# An antibody Fv against an ASCH domain protein

The starting design is an antibody Fv that sits across strands, loops and a helix of an ASCH domain-containing protein from Geodermatophilaceae.

Starting design: VH: QVQLVQSGAEVKKPGASVKVSCKASGYDFTDYNMHWVRQAPGQGLEWMGRIQPFNAQTKYAPRLQDRVTMTRDTSTSTVYMELSSLRSEDTAVYYCARKEGIKGLDYWGQGTTVTVSS VL: DVVMTQSPLSLPVTLGQPASISCKSSQSLVNDKGKTYLHWFQQRPGQSPRRLIYKVSHRASGVPDRFSGSGSGTDFTLKISRVEAEDVGVYYCMQKSPSLSTFGQGTRLEIK

Target: MIVEIVTGADERPEARVVDVDDLGSLHLALGVVTDEEAAEALERSGLGRLQDAETAFLDVAALRAAAEPRATAGNWTTRWDEMIAGARAQGWLSDDGAKLQVHVESAAGA

This is the structural model for those sequences.
């Protein structure tokens, strides 16, 4: 599962959730956008906030609401719960479980 | 109405410790990192470090790493900065400041004067 | 450690005239993603600092358009096109690297 910031149809950057059935490496991916554009698009979507060049905080409920209707894997809910439990064990989940720290990756191949 | 309200002035002896509080209101406390910056009399700003209220992770300036500890209490939306083994050079105004993501430090506390005198 | 060096340290200016403040870093502030996190702050006498400019050239909300920032790499500039009486204070640049932040020494702007 990837939260992706890309240029939309109107050339305004948009946040979207892709690869919703792959719960193994959740992160924020920046396309060909400025980090100001990415921060604004992420906040506008309600999915989270860009904290710095390396880190974003995602809203767990908003992420699930965006992903779950598009899920096709029959065990998706179990794998979601496992992803959240793994994040808690590694210190990426807030104390109340509402927020999730993720790594930011560039879509550029370096 | 974002507000950062700091604890009152402190007078300490060399070798003591001081713990300054910064209470946040008007926003989601765990969404924003909190920085500490100090200013000695007549001097410039010195970055001390930051805490992520989200998970309590910290980063400290190397010059202070052995003496500074930052903590938070999410139930009271409060961050704390503790500086130990105080010296006269630690006499300063201590500020907390919220980081607005990539846009830097947008809201600052009123400052807390710490005086270290022998 | 990244050292931030400001010049001049003291800047007397006549009201209505332009002012320019330099900030130089000991190493490039361009990070691995091609971004530069260089910010400017104003501290008026007896007040907490306030954000003026973020990421080199972006004015913070409520900052007058007479303030502008520019630069790249190691060399950065804050400009005030027409100095007003309320602009008296000390101006600081600040860099953010992945591990640290550091301030310049400050530039004191005074009215002649």
């Amino acid at each position: 599962m990837i939260v992706e910031i890309v240029t939309g149809a109107d050339e305004r950057p948009e946040a979207r959730v892709v690869d919703v059935d792959d719960l193994g490496s959740l992160h924020l991916a920046l396309g060909v956008v400025t980090d100001e554009e990415a921060a604004e698009a992420l906040e506008r979507s309600g999915l989270g906030r860009l904290q710095d060049a390396e880190t974003a905080f995602l809203d767990v409920a908003a992420l699930r609401a965006a992903a779950e209707p598009r899920a096709t894997a029959g065990n998706w809910t179990t794998r979601w719960d496992e992803m959240i439990a793994g994040a808690r064990a590694q210190g990426w989940l807030s104390d109340d479980g509402a927020k999730l720290q993720v790594h930011v990756e560039s879509a550029a191949g370096a | 109405q974002v507000q950062l309200v700091q604890s009152g002035a402190e007078v300490k002896k060399p070798g003591a410790s001081v713990k300054v509080s910064c209470k946040a209101s008007g926003y989601d406390f765990t969404d924003y990192n909190m920085h500490w910056v100090r200013q000695a009399p007549g001097q410039g700003l010195e970055w001390m470090g930051r805490i992520q209220p989200f998970n309590a992770q910290t980063k400290y300036a190397p010059r202070l790493q052995d003496r500074v500890t930052m903590t938070r209490d999410t139930s009271t939306s409060t961050v704390y900065m503790e500086l130990s083994s105080l010296r006269s050079e630690d006499t300063a105004v201590y500020y907390c400041a919220r980081k607005e993501g990539i846009k830097g430090l947008d809201y600052w506390g009123q400052g807390t004067t710490v005086t270290v005198s022998s | 450690d990244v050292v931030m060096t400001q010049s001049p340290l003291s800047l007397p200016v006549t009201l209505g005239q332009p002012a320019s403040i330099s900030c130089k870093s000991s190493q490039s502030l361009v990070n691995d993603k091609g971004k530069t996190y260089l910010h400017w702050f104003q501290q008026r006498p007896g007040q907490s600092p306030r954000r003026l400019i973020y990421k080199v050239s972006h004015r913070a909300s409520g900052v007058p358009d007479r303030f502008s920032g520019s630069g790249s790499g190691t060399d950065f500039t804050l400009k005030i096109s027409r100095v007003e009486a309320e602009d008296v204070g000390v101006y600081y640049c600040m860099q953010k690297s992945p591990s640290l932040s550091t301030f310049g020494q400050g530039t004191r702007l005074e009215i002649k």

With each chain numbered sequentially, heavy-chain CDR1 meets target R49 and K99, while heavy-chain CDR2 covers target F57 and Q101. Heavy-chain CDR3 and the light chain face the acidic target residues D35, E36, D52 and E54. Every structure and effect here is computed rather than measured. Each design modifies the template, meaning the best design so far.

## Light-chain CDR1 and heavy-chain CDR2

Problem: Determine whether predicted binding rises after light-chain Y37K.

Solution: No, it falls. The tyrosine hydrogen-bonds to target D35 and rests against A53. Lysine might seem suited to an acidic surface, but the variant cannot be placed reliably, suggesting that charge is no substitute for the ring and hydroxyl.

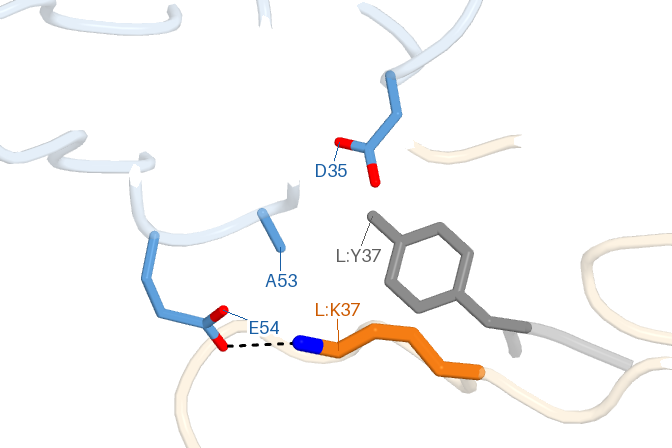
Light-chain Y37K near target D35, A53 and E54, with the old side chain gray, the new one orange and the target blue. The close-ups each come from a single predicted structure, whose polar contacts are dashed; the description keeps to bonds found in a majority of the models.

Problem: Tell me whether the light-chain K33M variant gains or loses predicted affinity.

Solution: Neither; it is about unchanged, and the template stays. Lysine touches target A53 and hydrogen-bonds to its backbone, whereas methionine lies against target L30 and S106, perhaps an even trade.

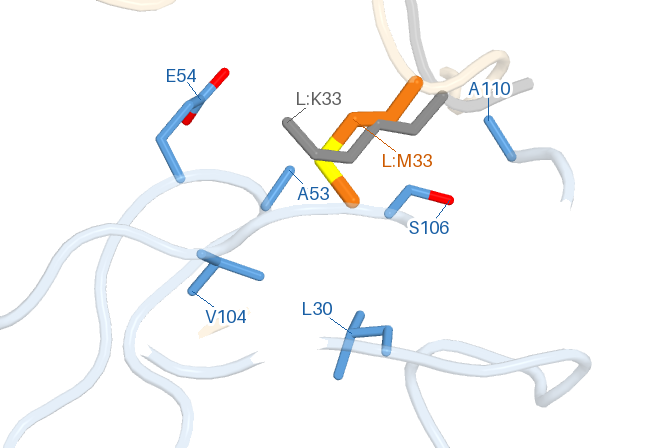
Light-chain K33M with target L30, A53 and S106.

Problem: Should I expect heavy-chain Q52F/light-chain Y37D to boost binding?

Solution: No, expect a steep decline. The original residues hydrogen-bond to target Q101 and D35, respectively, and the variant has no trustworthy pose. Phenylalanine cannot make that bond, and aspartate may repel target D35, but their effects cannot be separated.

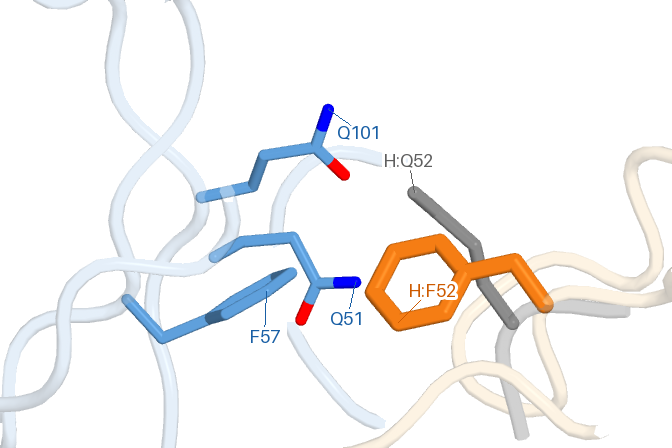
Heavy-chain Q52F with target Q51, F57 and Q101.

Problem: Does heavy-chain Y32D/F54R favour predicted binding or disfavour it?

Solution: It strongly disfavours it. In the template, the tyrosine leans on target R49 and the phenylalanine nestles among target F57, W92, L93 and their neighbours. Without both rings, the placement becomes uncertain, plausibly through lost packing.

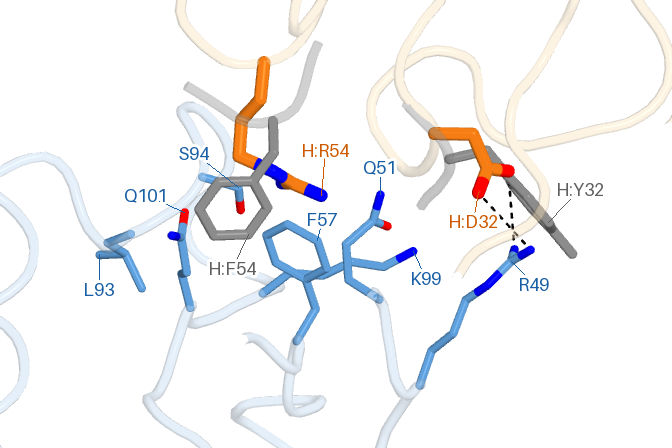
Heavy-chain Y32D/F54R with target R49, F57 and K99.

Problem: Weaker or stronger in prediction: the binder with heavy-chain F54L/light-chain K96R?

Solution: Much stronger, and it becomes the template. Leucine covers a smaller patch, keeping target F57, S94 and K99, while arginine preserves the salt bridges to target D52 and E54. Heavy-chain T30 gains a hydrogen bond to target K99, and heavy-chain Q52 now meets target F57. Leucine may let the loops settle closer, though either replacement could supply the gain.

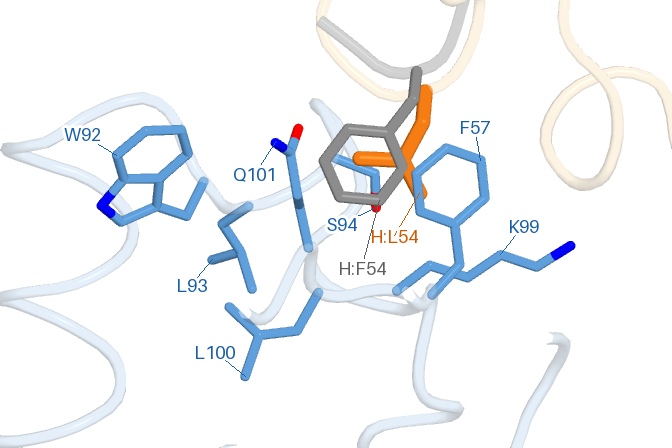
Heavy-chain F54L with target F57, S94 and K99.

Problem: Determine whether modelled binding rises after heavy-chain L54K.

Solution: No, it falls sharply. Leucine's fit against target F57, S94 and K99 gives way to an uncertain pose. A positive charge probably sits poorly between an aromatic ring and another lysine.

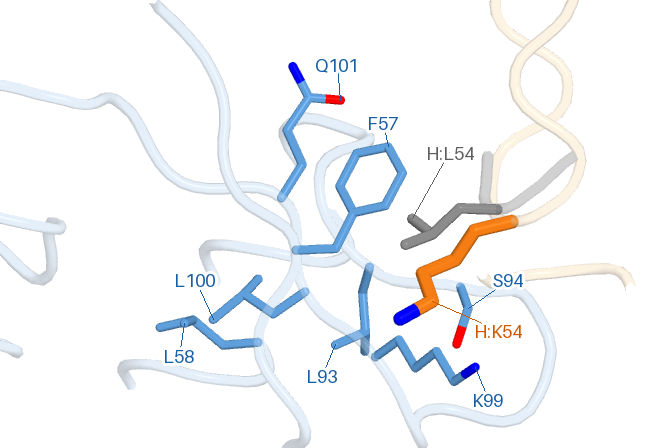
Heavy-chain L54K, laid onto the template's pose, with target F57, S94 and K99.

## Around target K99, E36 and Q101

Problem: Tell me whether the heavy-chain T30Q/D31Q variant gains or loses computed affinity.

Solution: It loses a great deal. Heavy-chain Q30 hydrogen-bonds to target D96 instead of K99. Heavy-chain Q31 touches target R49 and K99 but cannot keep the salt bridge. Losing these polar links to the lysine is a likely cause.

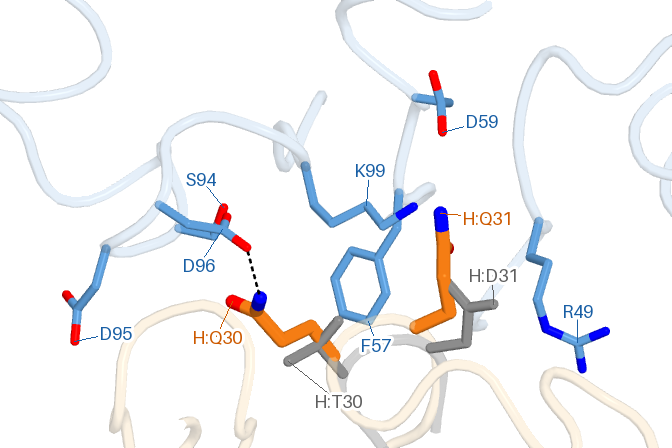
Heavy-chain T30Q/D31Q with target R49, D96 and K99.

Problem: Should I expect light-chain H58N to boost binding?

Solution: No, expect little change. In this template histidine only grazes target E36, as does asparagine, so little seems at stake. Histidine stays.

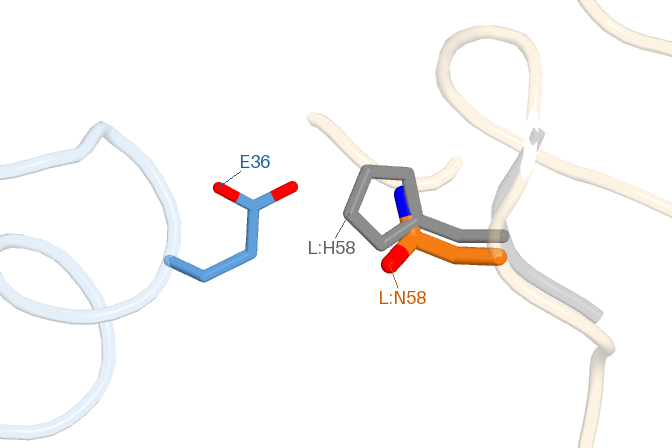
Light-chain H58N beside target E36.

Problem: Does heavy-chain Q52I favour modelled binding or disfavour it?

Solution: It disfavours it. Glutamine lies against target F57 and hydrogen-bonds to Q101, while isoleucine hardly reaches either. The site appears to need glutamine's length and polar tip.

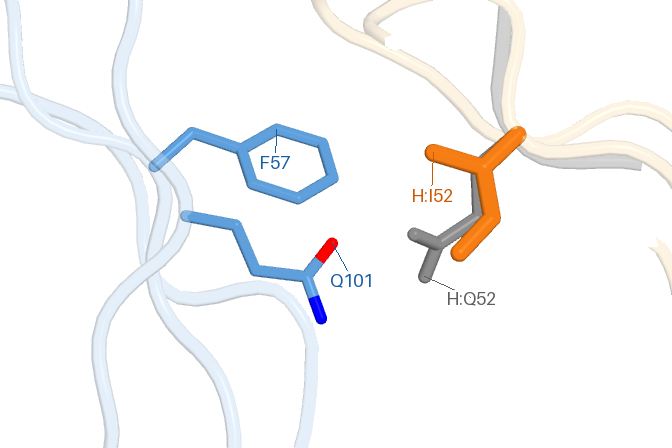
Heavy-chain Q52I with target F57 and Q101.

## The light-chain edge

Problem: Weaker or stronger in prediction: the binder with light-chain K35D?

Solution: Stronger, and the replacement is kept. Both side chains touch target D35, and aspartate brings a like charge close, so this contact does not explain the gain. Shifts elsewhere may help: light-chain Y37 now presses against target D35, and light-chain P98 against target E54, although light-chain K33 leaves target A53.

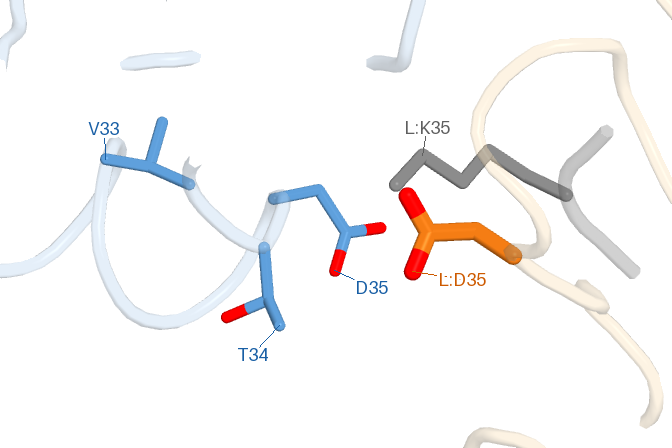
Light-chain K35D with target V33, T34 and D35.

Problem: Determine whether computed binding rises after light-chain K33R.

Solution: Yes, it rises, giving a new template. Lysine by now only rests on target S106. Arginine hydrogen-bonds to that serine and to the backbone of target G31 and V33, while lying against L30. Its broad guanidinium group probably bridges acceptors that lysine cannot span.

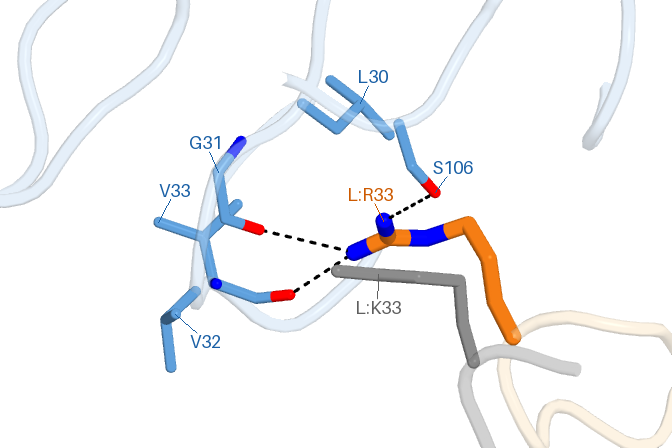
Light-chain K33R with target L30, G31, V33 and S106.

Problem: Tell me whether the heavy-chain Q57K/light-chain R33K variant gains or loses predicted affinity.

Solution: It loses predicted affinity. Heavy-chain K57 trades a hydrogen bond to the backbone of target G91 for packing against G91 and W92. Light-chain K33 touches target L30 and S106 without arginine's hydrogen bonds. Reversing the previous gain could account for the drop, leaving the heavy-chain contribution unknown.

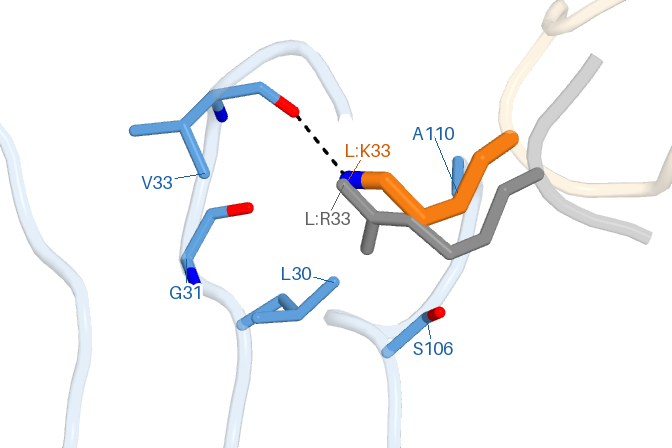
Light-chain R33K with target L30, G31, V33 and S106.

Problem: Should I expect light-chain H58N to boost binding in the present template?

Solution: No, again expect about the same. Histidine now hydrogen-bonds to target E36, which asparagine merely brushes, so that bond seems to add little. The template stands.

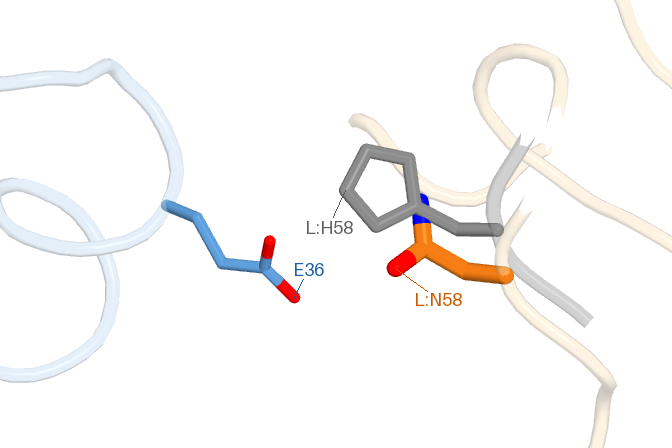
Light-chain H58N facing target E36.

## The heavy-chain loops

Problem: Does heavy-chain M34I favour predicted binding or disfavour it?

Solution: Neither, it seems. This fits a position where neither side chain makes lasting contact with the target. Methionine stays.

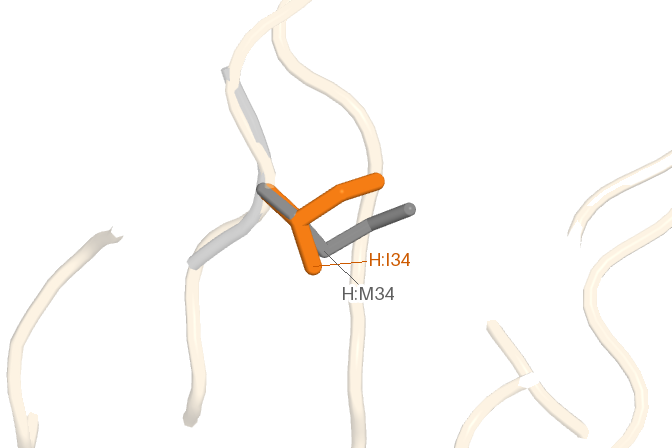
Heavy-chain M34I, with no target residue near enough to draw.

Problem: Weaker or stronger as modelled: the binder with heavy-chain I102D?

Solution: Weaker. Isoleucine fits against target D35, E36, L50 and D52. Aspartate hydrogen-bonds to the backbone of target A53 but puts its charge near D35 and D52. Repulsion may shift the whole binder, since heavy-chain CDR1 loses its polar links to target K99, while gaining a salt bridge to R49.

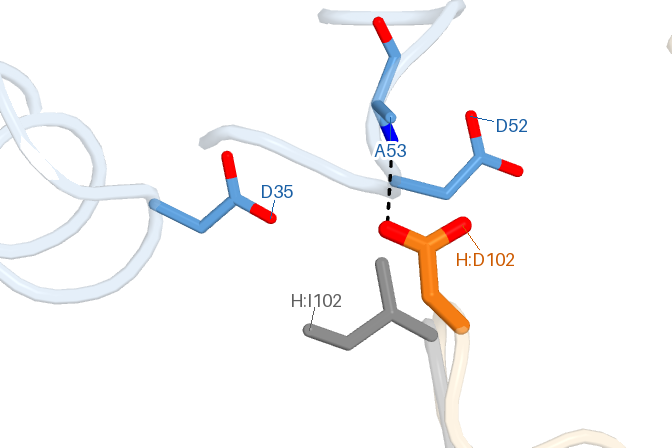
Heavy-chain I102D, with the old binder laid onto the new pose, near target D35, D52 and A53.

Problem: Determine whether predicted binding rises after heavy-chain L54E/light-chain Y37N.

Solution: No, it falls steeply. Glutamate keeps leucine's neighbours but places a charge against target F57. Asparagine loses tyrosine's hydrogen bond to target D35 and scarcely reaches A53. The polar links from heavy-chain CDR1 to target K99 also vanish. Either replacement, or both, could be responsible.

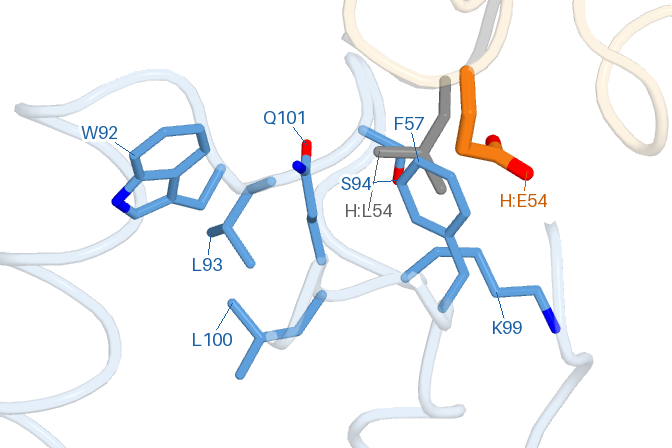
Heavy-chain L54E with target F57, S94 and K99.

## The whole interface

The best design carries heavy-chain F54L and light-chain K33R/K35D/K96R, and its confidently predicted interface ranks far above the start.

Final design: VH: QVQLVQSGAEVKKPGASVKVSCKASGYDFTDYNMHWVRQAPGQGLEWMGRIQPLNAQTKYAPRLQDRVTMTRDTSTSTVYMELSSLRSEDTAVYYCARKEGIKGLDYWGQGTTVTVSS VL: DVVMTQSPLSLPVTLGQPASISCKSSQSLVNDRGDTYLHWFQQRPGQSPRRLIYKVSHRASGVPDRFSGSGSGTDFTLKISRVEAEDVGVYYCMQRSPSLSTFGQGTRLEIK

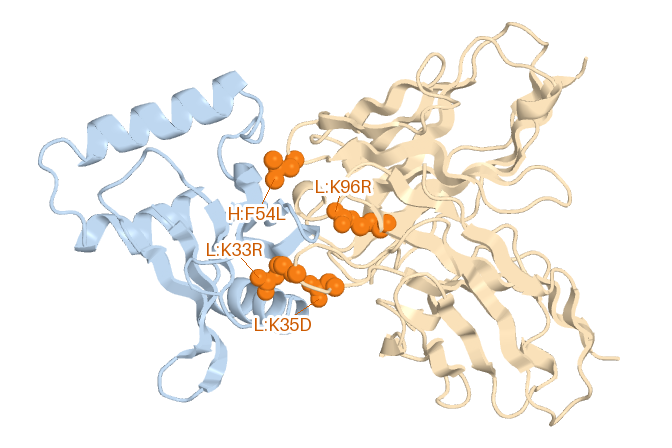
The final complex, with the target pale blue, the binder pale orange and the side chains that differ from the start as orange spheres.

On the heavy chain, the predictions favour D28, T30 and D31 as acidic and polar partners for target K99, and Q52 as a hydrogen-bonding partner for target Q101. They prefer nonpolar side chains at heavy-chain positions 54 and 102: leucine against target F57, and isoleucine against target L50 and the surrounding acids.

On the light chain, they favour Y37 at target D35, R33 along the backbone of target G31 and V33, and a positive residue at position 96 facing target D52 and E54. Arginine there is supported only together with heavy-chain L54. Aspartate outranks lysine at light-chain position 35, so nearby charge alone is an unreliable guide. Light-chain H58N and heavy-chain M34I make little difference.

The predictions argue against charge at heavy-chain position 54, an acid at heavy-chain position 102, removing light-chain Y37, and giving up the polar links to target K99 and Q101.